Target, a DUF4258 domain-containing protein from Pseudomonadota: MDHILSDHARKRILKRKIGTEWIEITLAHPARTENDDVDPTLAHTLRPIPEKGFQILPVIYNETADPVTVVTAYFDDEVSDR

Starting nanobody, numbered sequentially along its chain: QVQLQESGGGLVQAGESLRLSCAASGGTFSFDAMGWFRQAPGKEREFVASINSSGSTTYAMDFVKGRFTISRDNSKNTLYLQMNSLKPEDTAVYYCAAAQLRRSSGYYYGTRYWGQGTQVTVSS

Structure prediction before any mutation:
Amino acid sequence: MDHILSDHARKRILKRKIGTEWIEITLAHPARTENDDVDPTLAHTLRPIPEKGFQILPVIYNETADPVTVVTAYFDDEVSDR
Amino acid sequence: QVQLQESGGGLVQAGESLRLSCAASGGTFSFDAMGWFRQAPGKEREFVASINSSGSTTYAMDFVKGRFTISRDNSKNTLYLQMNSLKPEDTAVYYCAAAQLRRSSGYYYGTRYWGQGTQVTVSS
Repeated sequence: MDHILSDHARKRILKRKIGTEWIEITLAHPARTENDDVDPTLAHTLRPIPEKGFQILPVIYNETADPVTVVTAYFDDEVSDR
Repeated sequence: QVQLQESGGGLVQAGESLRLSCAASGGTFSFDAMGWFRQAPGKEREFVASINSSGSTTYAMDFVKGRFTISRDNSKNTLYLQMNSLKPEDTAVYYCAAAQLRRSSGYYYGTRYWGQGTQVTVSS
């Protein structure tokens, strides 16, 4: 899936040390895709990441943008800070 | 609680085949992803192959592609790894793993489950 990263997403991804290759594979081969509960423009793709011991990586993106725009991503061990 | 139990390991000669099984108990066979990992002595655990909840999408690492096939049988709550054309470098403890998506306080979390491992030894 073609995509871009917002400036906010770039900063968050760097802070969280998430590789862009993991975001790319999650968008291309999601284990699960869901709509956001609150914002109808947002979609979530989720994938367990082999290098992280099958840890889930949610990638949140604006599906109404062309190309779609990644808003944020995080591993589940970062629940206290989005 | 959810338990994963591997079986089917053993000692085989290079070129032979084995089928590993992983039985899931203590819950439903409805994980968002399941897969196989392996760990050889002195090495880190490495990913081998995974399968999604429906079984429609599988993923395997290049070093096993074409030789190993992952599948699942929902009626038996069992995950399989068919290993063909085994090589000595395939020698490792093989672990079944599962991930279940959880949602709390507006965030996604993954609960991860691991089996105990089954030894596969391939002699030349």

All structures here were predicted, and the binding outcomes were computed from their interfaces rather than measured.

## Trial 1: G35D/R103S

G35D/R103S came out behind the starting design in the prediction. In the binder, G35 of CDR1 had grazed target F54, and R103 of CDR3 had formed salt bridges with target E34 and D37. The variant had no reliable placement on the target. Burying a carboxylate near a phenyl ring may have been costly, but this trial did not separate the substitutions.

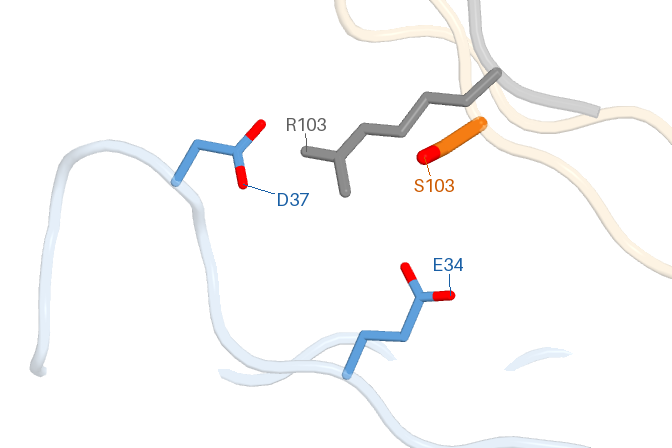
R103S near target E34 and D37, with the old side chain in gray, the new one in orange and target residues in blue. The close-ups each come from a single predicted structure, whose polar contacts are dashed; some don't hold up in repeat predictions, and the text doesn't count them.

## Trial 2: A33K/R103S

A33K/R103S was predicted to impair binding. Binder A33, in CDR1, had rested against target P48 and F54, a nonpolar surface that probably suited a methyl group better than a long, charged lysine. Serine again removed the charge of binder R103. No convincing complex emerged to show which change mattered.

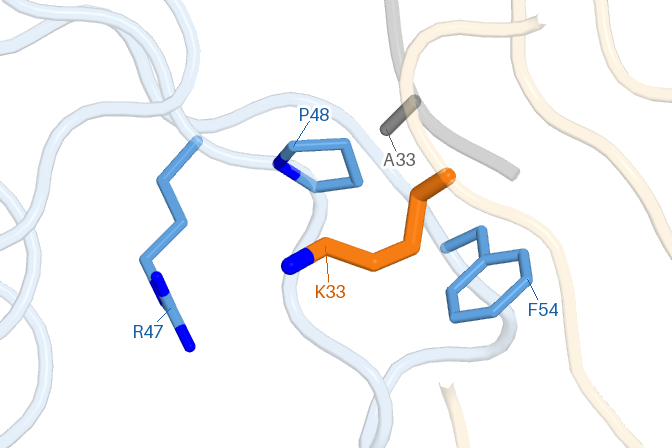
A33K with target R47, P48 and F54.

## Trial 3: Y59W/L101Q

With Y59W/L101Q, the design fell behind in the prediction. Binder Y59, in CDR2, had made no consistent contact, whereas L101 in CDR3 had lain against target R32, L46 and I56. A polar amide may have matched that largely hydrophobic patch poorly, though the variant's position was uncertain and the tryptophan could also have contributed.

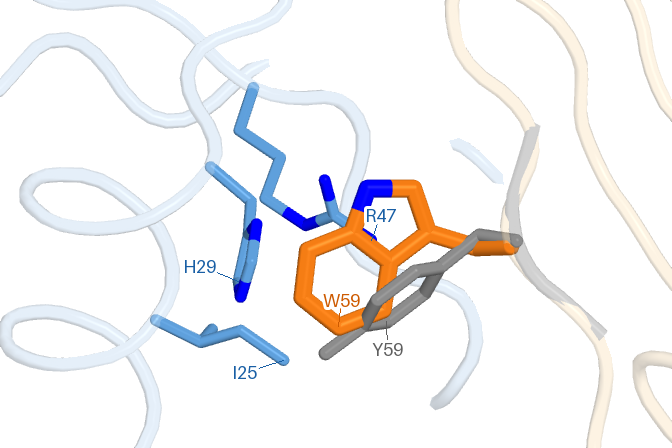
Y59W laid onto the earlier design's pose, beside target I25, H29 and R47.

## Trial 4: R103F

R103F left predicted binding about the same and was not kept. The salt bridges to target E34 and D37 disappeared, and the phenylalanine found no lasting contact. Those bridges apparently added little, as often happens when charged groups can interact equally well with water. This cast suspicion on G35D and A33K in the earlier pairs, without isolating either.

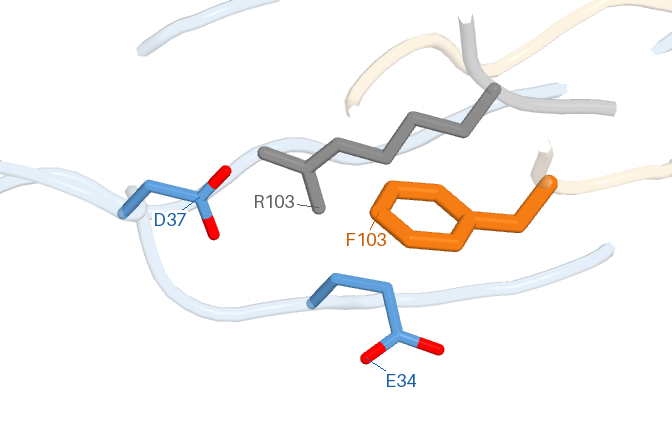
R103F with target E34 and D37.

## Trial 5: G35R

The prediction placed G35R behind the starting design. Glycine had only brushed target F54, and with arginine the binder could not be placed reliably. A large, charged side chain probably lacked both room and a suitable partner there.

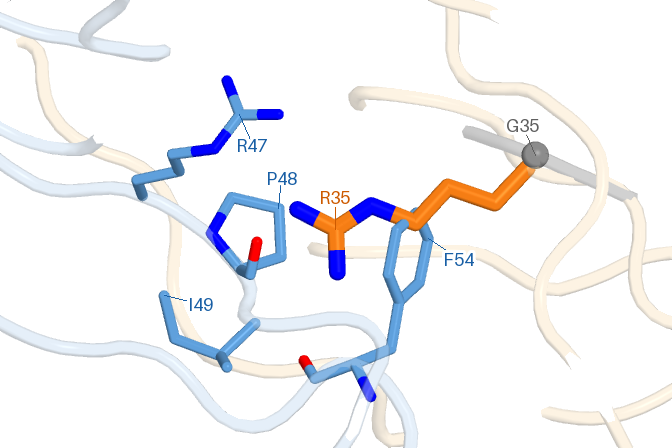
G35R laid onto the earlier design's pose, among target R47, P48, I49 and F54.

## Trial 6: D32L/R103D

D32L/R103D was predicted to impair binding. Leucine removed the CDR1 carboxylate that had paired with target R32, while aspartate reversed the charge facing target E34 and D37. The lost attraction or the new repulsion could have been responsible, but the modelled complex was too uncertain to tell.

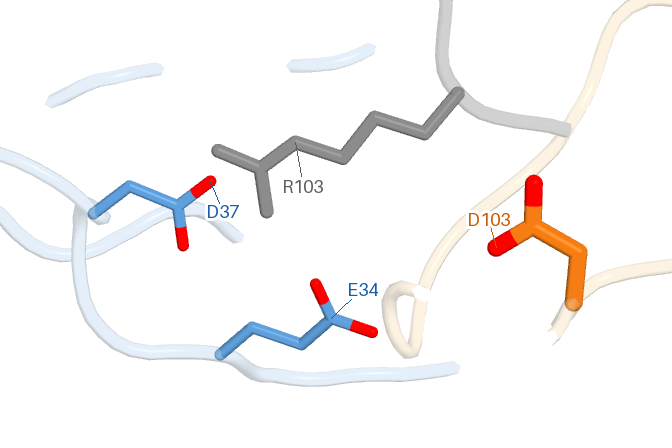
R103D superimposed on the earlier design's pose, near target E34 and D37.

## Trial 7: T57W

T57W came out ahead in the prediction and became the running best. The threonine, in CDR2, had had no steady partner. Tryptophan reached target I25, H29 and R47 and hydrogen-bonded to H29, while binder Y59 gained contact with target P50. The indole, with its broad face and NH donor, seemed well suited to extending the interface onto this partly polar patch.

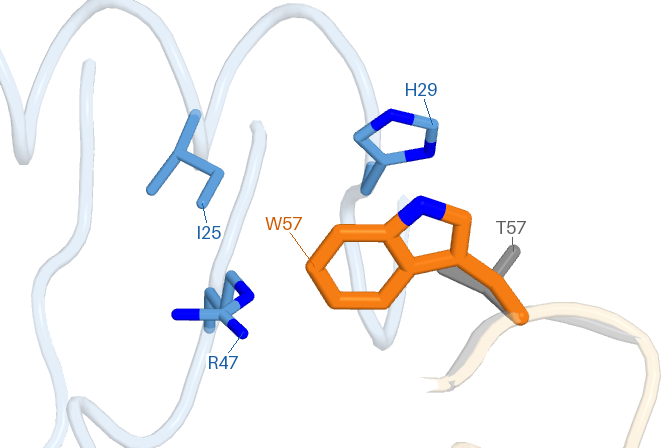
T57W with target I25, H29 and R47, the old binder laid onto the new pose.

## Trial 8: L101I/Y109K

The CDR3 pair L101I/Y109K was predicted to improve binding and was carried forward. Isoleucine preserved the backbone hydrogen bond to target R32 and the packing against target R32, L46 and I56, while trading target A31 for P48. Binder Y109 had skimmed target I56 and D76, and lysine skimmed only D76.

Elsewhere, binder R103 gained a hydrogen bond to the backbone of target N35, and binder Y108 lost its hydrogen bond to target E34. A closer hydrophobic fit or a positive charge near target D76 may have helped, but neither was tested alone.

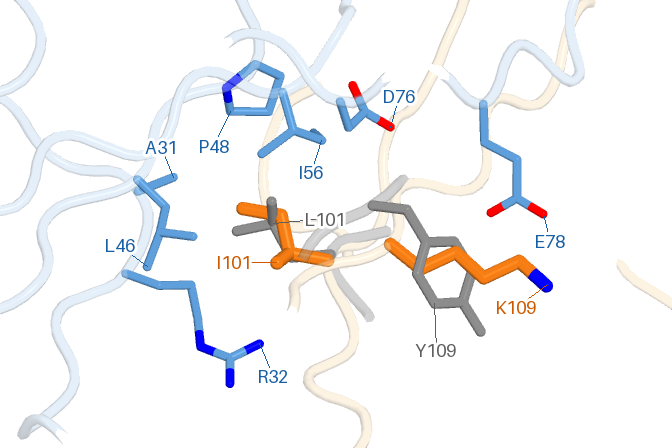
L101I/Y109K with target A31, R32, L46, P48, I56, D76 and E78.

## Trial 9: Y107K

Y107K moved the design ahead in the prediction and joined the running best. Neither side chain at this CDR3 position consistently touched the target, so direct contacts did not explain the gain. The loop may have settled differently: binder G110 formed a backbone-to-backbone hydrogen bond with target S80, and binder T111 met target R82. Meanwhile, binder R102 came near the like-charged target R82, and binder F37 lost contact with target P50.

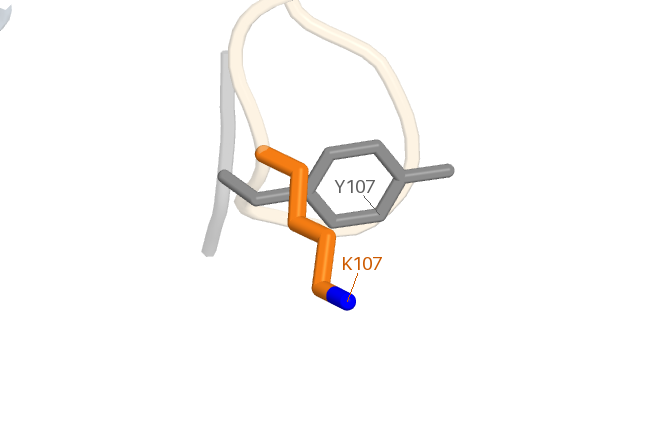
Y107K, with no target residue close enough to be drawn.

## Trial 10: D32W/R112Y

D32W/R112Y came out far behind in the prediction. Binder D32 had formed a salt bridge with target R32. Binder R112, in CDR3, had paired with target D81, lain against target G53, F54 and V79, and hydrogen-bonded to the target backbone at G53, S80 and R82. Bulky aromatics could supply neither charge, a plausible reason why no dependable complex emerged, although their separate effects remained unknown.

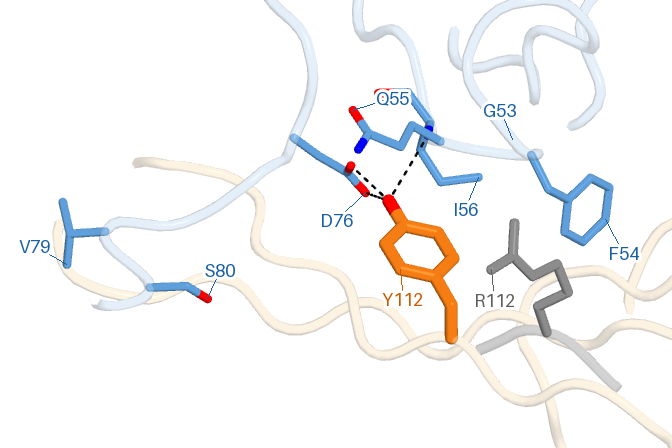
R112Y with target G53, F54, Q55, I56, D76, V79 and S80.

## Trial 11: A99V/Y113V

A99V/Y113V was predicted to improve binding, and both CDR3 substitutions were kept. Each retained its partners: target P48 and F54 for binder V99, and target R82 for binder V113. New contacts joined binder K107, Y108 and K109 to target D76, I56 and S80, respectively. The extra methyl groups at position 99 may have filled the hydrophobic site better, or the smaller residue at 113 may have let the loop settle closer.

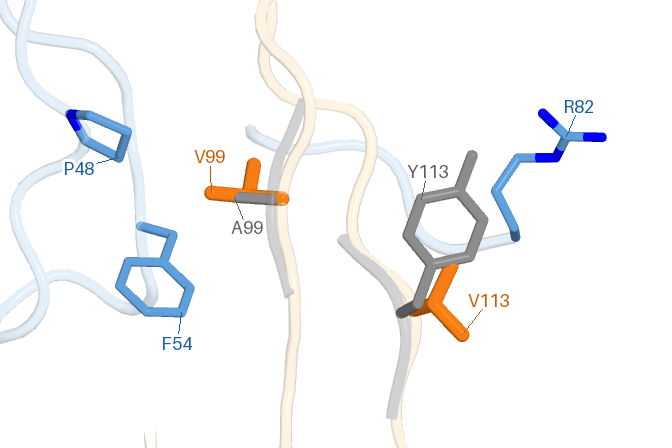
A99V/Y113V with target P48, F54 and R82.

## Trial 12: G35S

G35S put the design far behind the running best in the prediction. Serine pressed against target F54, which glycine had merely grazed, and binder R112 also gained contact with that ring. However, binder A33 lost target P48 and F54, and binder F37 lost target G53. Even this small side chain appeared to prop the surfaces apart.

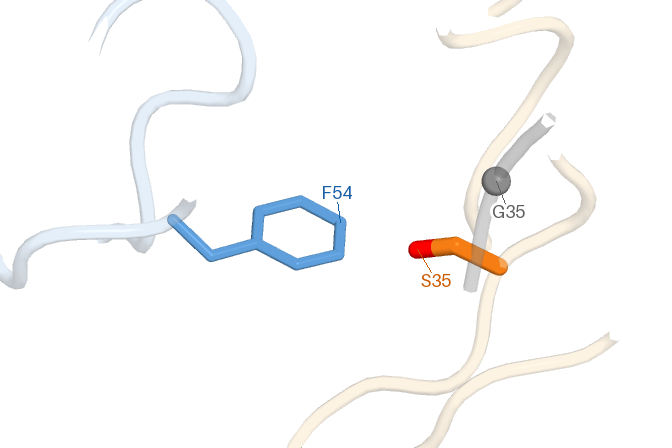
G35S beside target F54.

## Trial 13: G35N

G35N was predicted to impair binding severely. The light touch of glycine on target F54 gave way to a complex too uncertain to interpret. Asparagine, larger than serine and costly to bury without hydrogen-bond partners, probably crowded the same space.

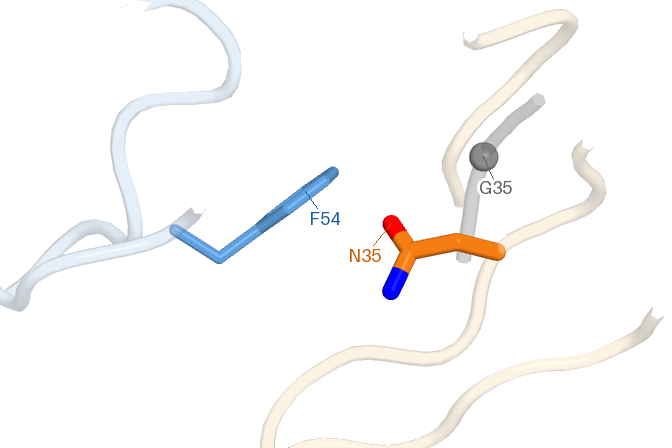
G35N beside target F54.

## Trial 14: D32T/R102K

In the prediction, D32T/R102K fell far behind. Threonine touched target P48 but gave up the salt bridge to target R32. Lysine, in CDR3, made no consistent contact where arginine had sat near target R82. Binder A33, I101 and Y108 also lost their packing against target P48, R32 and I56, respectively. The salt bridge may have helped align these loops, though D32T was never tried alone.

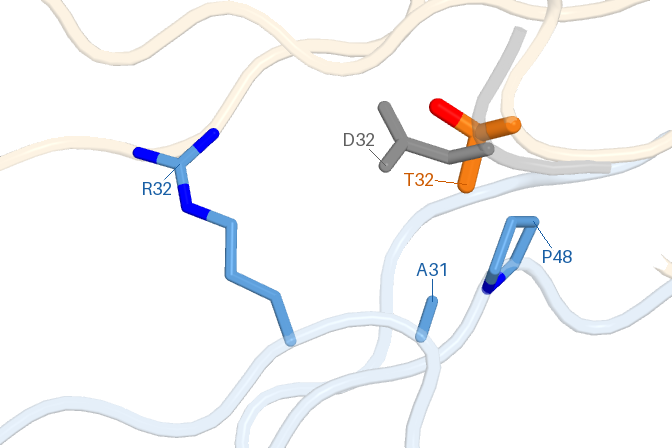
D32T with target A31, R32 and P48.

## Trial 15: S50G/R112L

S50G/R112L was predicted to impair binding greatly. Glycine removed the CDR2 serine's contacts with target P50 and F54. Leucine touched target F54 but lacked the arginine's links to target G53 and V79 through R82. Binder F47 gained target F54, yet binder A33 lost target P48 and F54, and binder F37 lost target G53. The new nonpolar contacts apparently could not offset these combined losses.

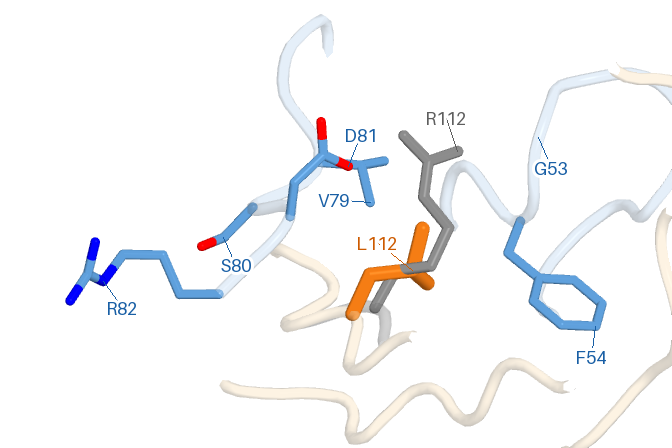
R112L with target G53, F54, V79, S80, D81 and R82.

## Trial 16: R112Q

R112Q came out behind in the prediction. Glutamine kept the hydrogen bond to the backbone of target G53 and touched target F54. It lost the salt bridge to target D81, the packing against V79 and the backbone pairing with S80 and R82. Binder M61 gained target E51, while binder A33 and F37 lost target P48 and G53, respectively. The arginine's reach and charge probably helped hold the target's C-terminal tail alongside CDR3.

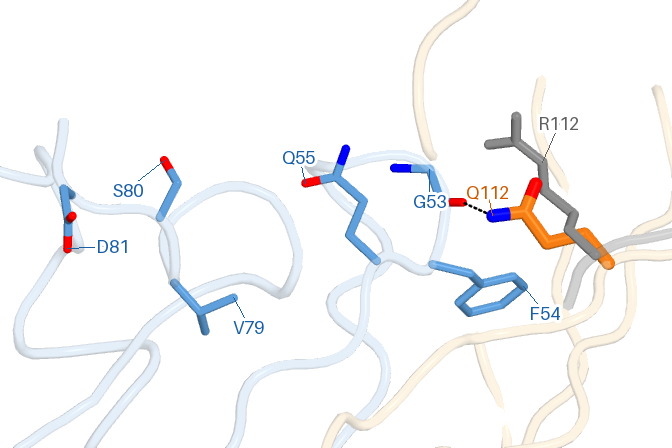
R112Q with target G53, F54, Q55, V79, S80 and D81.

## Trial 17: I101Q

I101Q was predicted to impair binding sharply. Glutamine retained the backbone hydrogen bond to target R32 and contacts with target R32, P48 and I56, but no longer reached L46. Binder Y108 and K109 lost target I56 and S80, respectively. So large a setback with so much contact preserved suggested that this patch needed a hydrophobic side chain, consistent with trial 3.

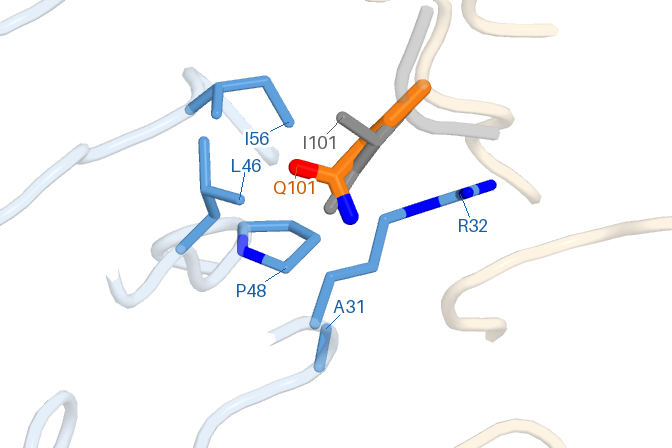
I101Q with target A31, R32, L46, P48 and I56.

## Trial 18: G35M

With G35M, the design came out far behind in the prediction. Methionine made fuller contact with target F54 than glycine had, and binder W57 gained a hydrogen bond to the backbone of target H29. As with serine, though, binder A33 parted from target P48 and F54, and binder F37 from target G53. Since nonpolar, polar and charged replacements had all fared poorly, lack of space was the likeliest common cause.

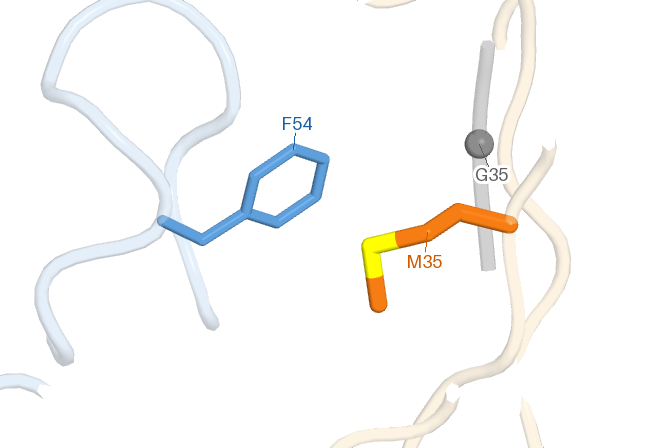
G35M beside target F54.

## Trial 19: R102S

R102S came out roughly level in the prediction, so the running best stayed. Serine removed the positive charge near target R82 and made no steady contact itself, while binder K109 lost target D77 and S80. Either the repulsion had been mild, or the lost contacts cancelled the benefit of relieving it.

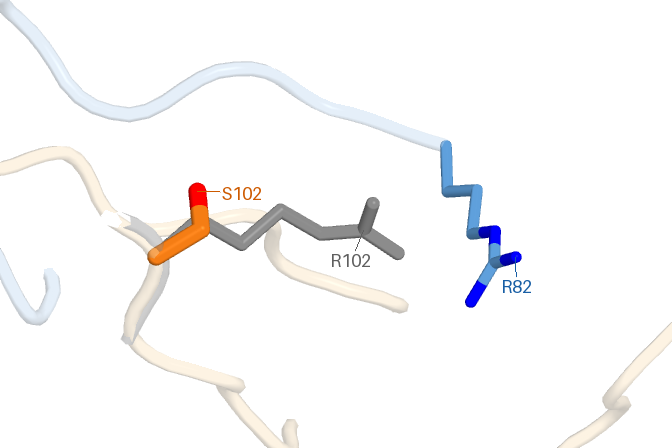
R102S near target R82.

## The final design

The overall best came from trial 11 and carried T57W/A99V/L101I/Y107K/Y109K/V113 in place of Y113. It came out far ahead of the start in the prediction, with a confidently modelled interface.

Final sequence: QVQLQESGGGLVQAGESLRLSCAASGGTFSFDAMGWFRQAPGKEREFVASINSSGSWTYAMDFVKGRFTISRDNSKNTLYLQMNSLKPEDTAVYYCAAVQIRRSSGKYKGTRVWGQGTQVTVSS

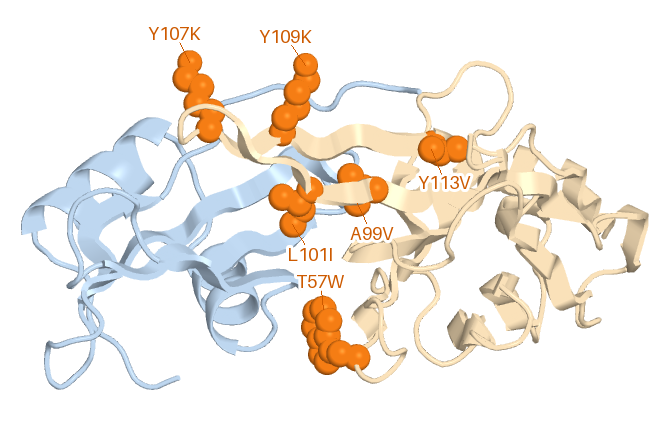
The whole final complex, with the target in pale blue, the binder in pale orange and side chains that differ from the start as orange spheres.

## What this target wants from a binder

The predictions favored a close fit around target P48, P50 and F54, supplied by the binder's small A33, S50, A97 and V99 and its framework aromatics F37 and F47, with glycine at binder position 35. Beside that core, they favored tryptophan at binder position 57 against target I25, H29 and R47, and a branched hydrophobic residue at 101 against target L46 and I56. Binder Y108 also covered the latter patch but was never varied.

Among the binder's charges, the predictions most clearly favored R112, which linked target G53 to the tail around D81. Binder D32, opposite target R32, also seemed worth keeping, although it was only replaced in pairs. Lysine was favored over tyrosine at binder position 107, whereas V99, I101, K109 and V113 earned their places only in pairs. Binder R102 and R103 each tolerated an uncharged replacement.

The changes to avoid, according to the predictions, were adding a side chain at binder position 35, putting a polar one at 101, and giving up the arginine at 112. Extra contact with target F54 did not pay when the surrounding contacts were lost.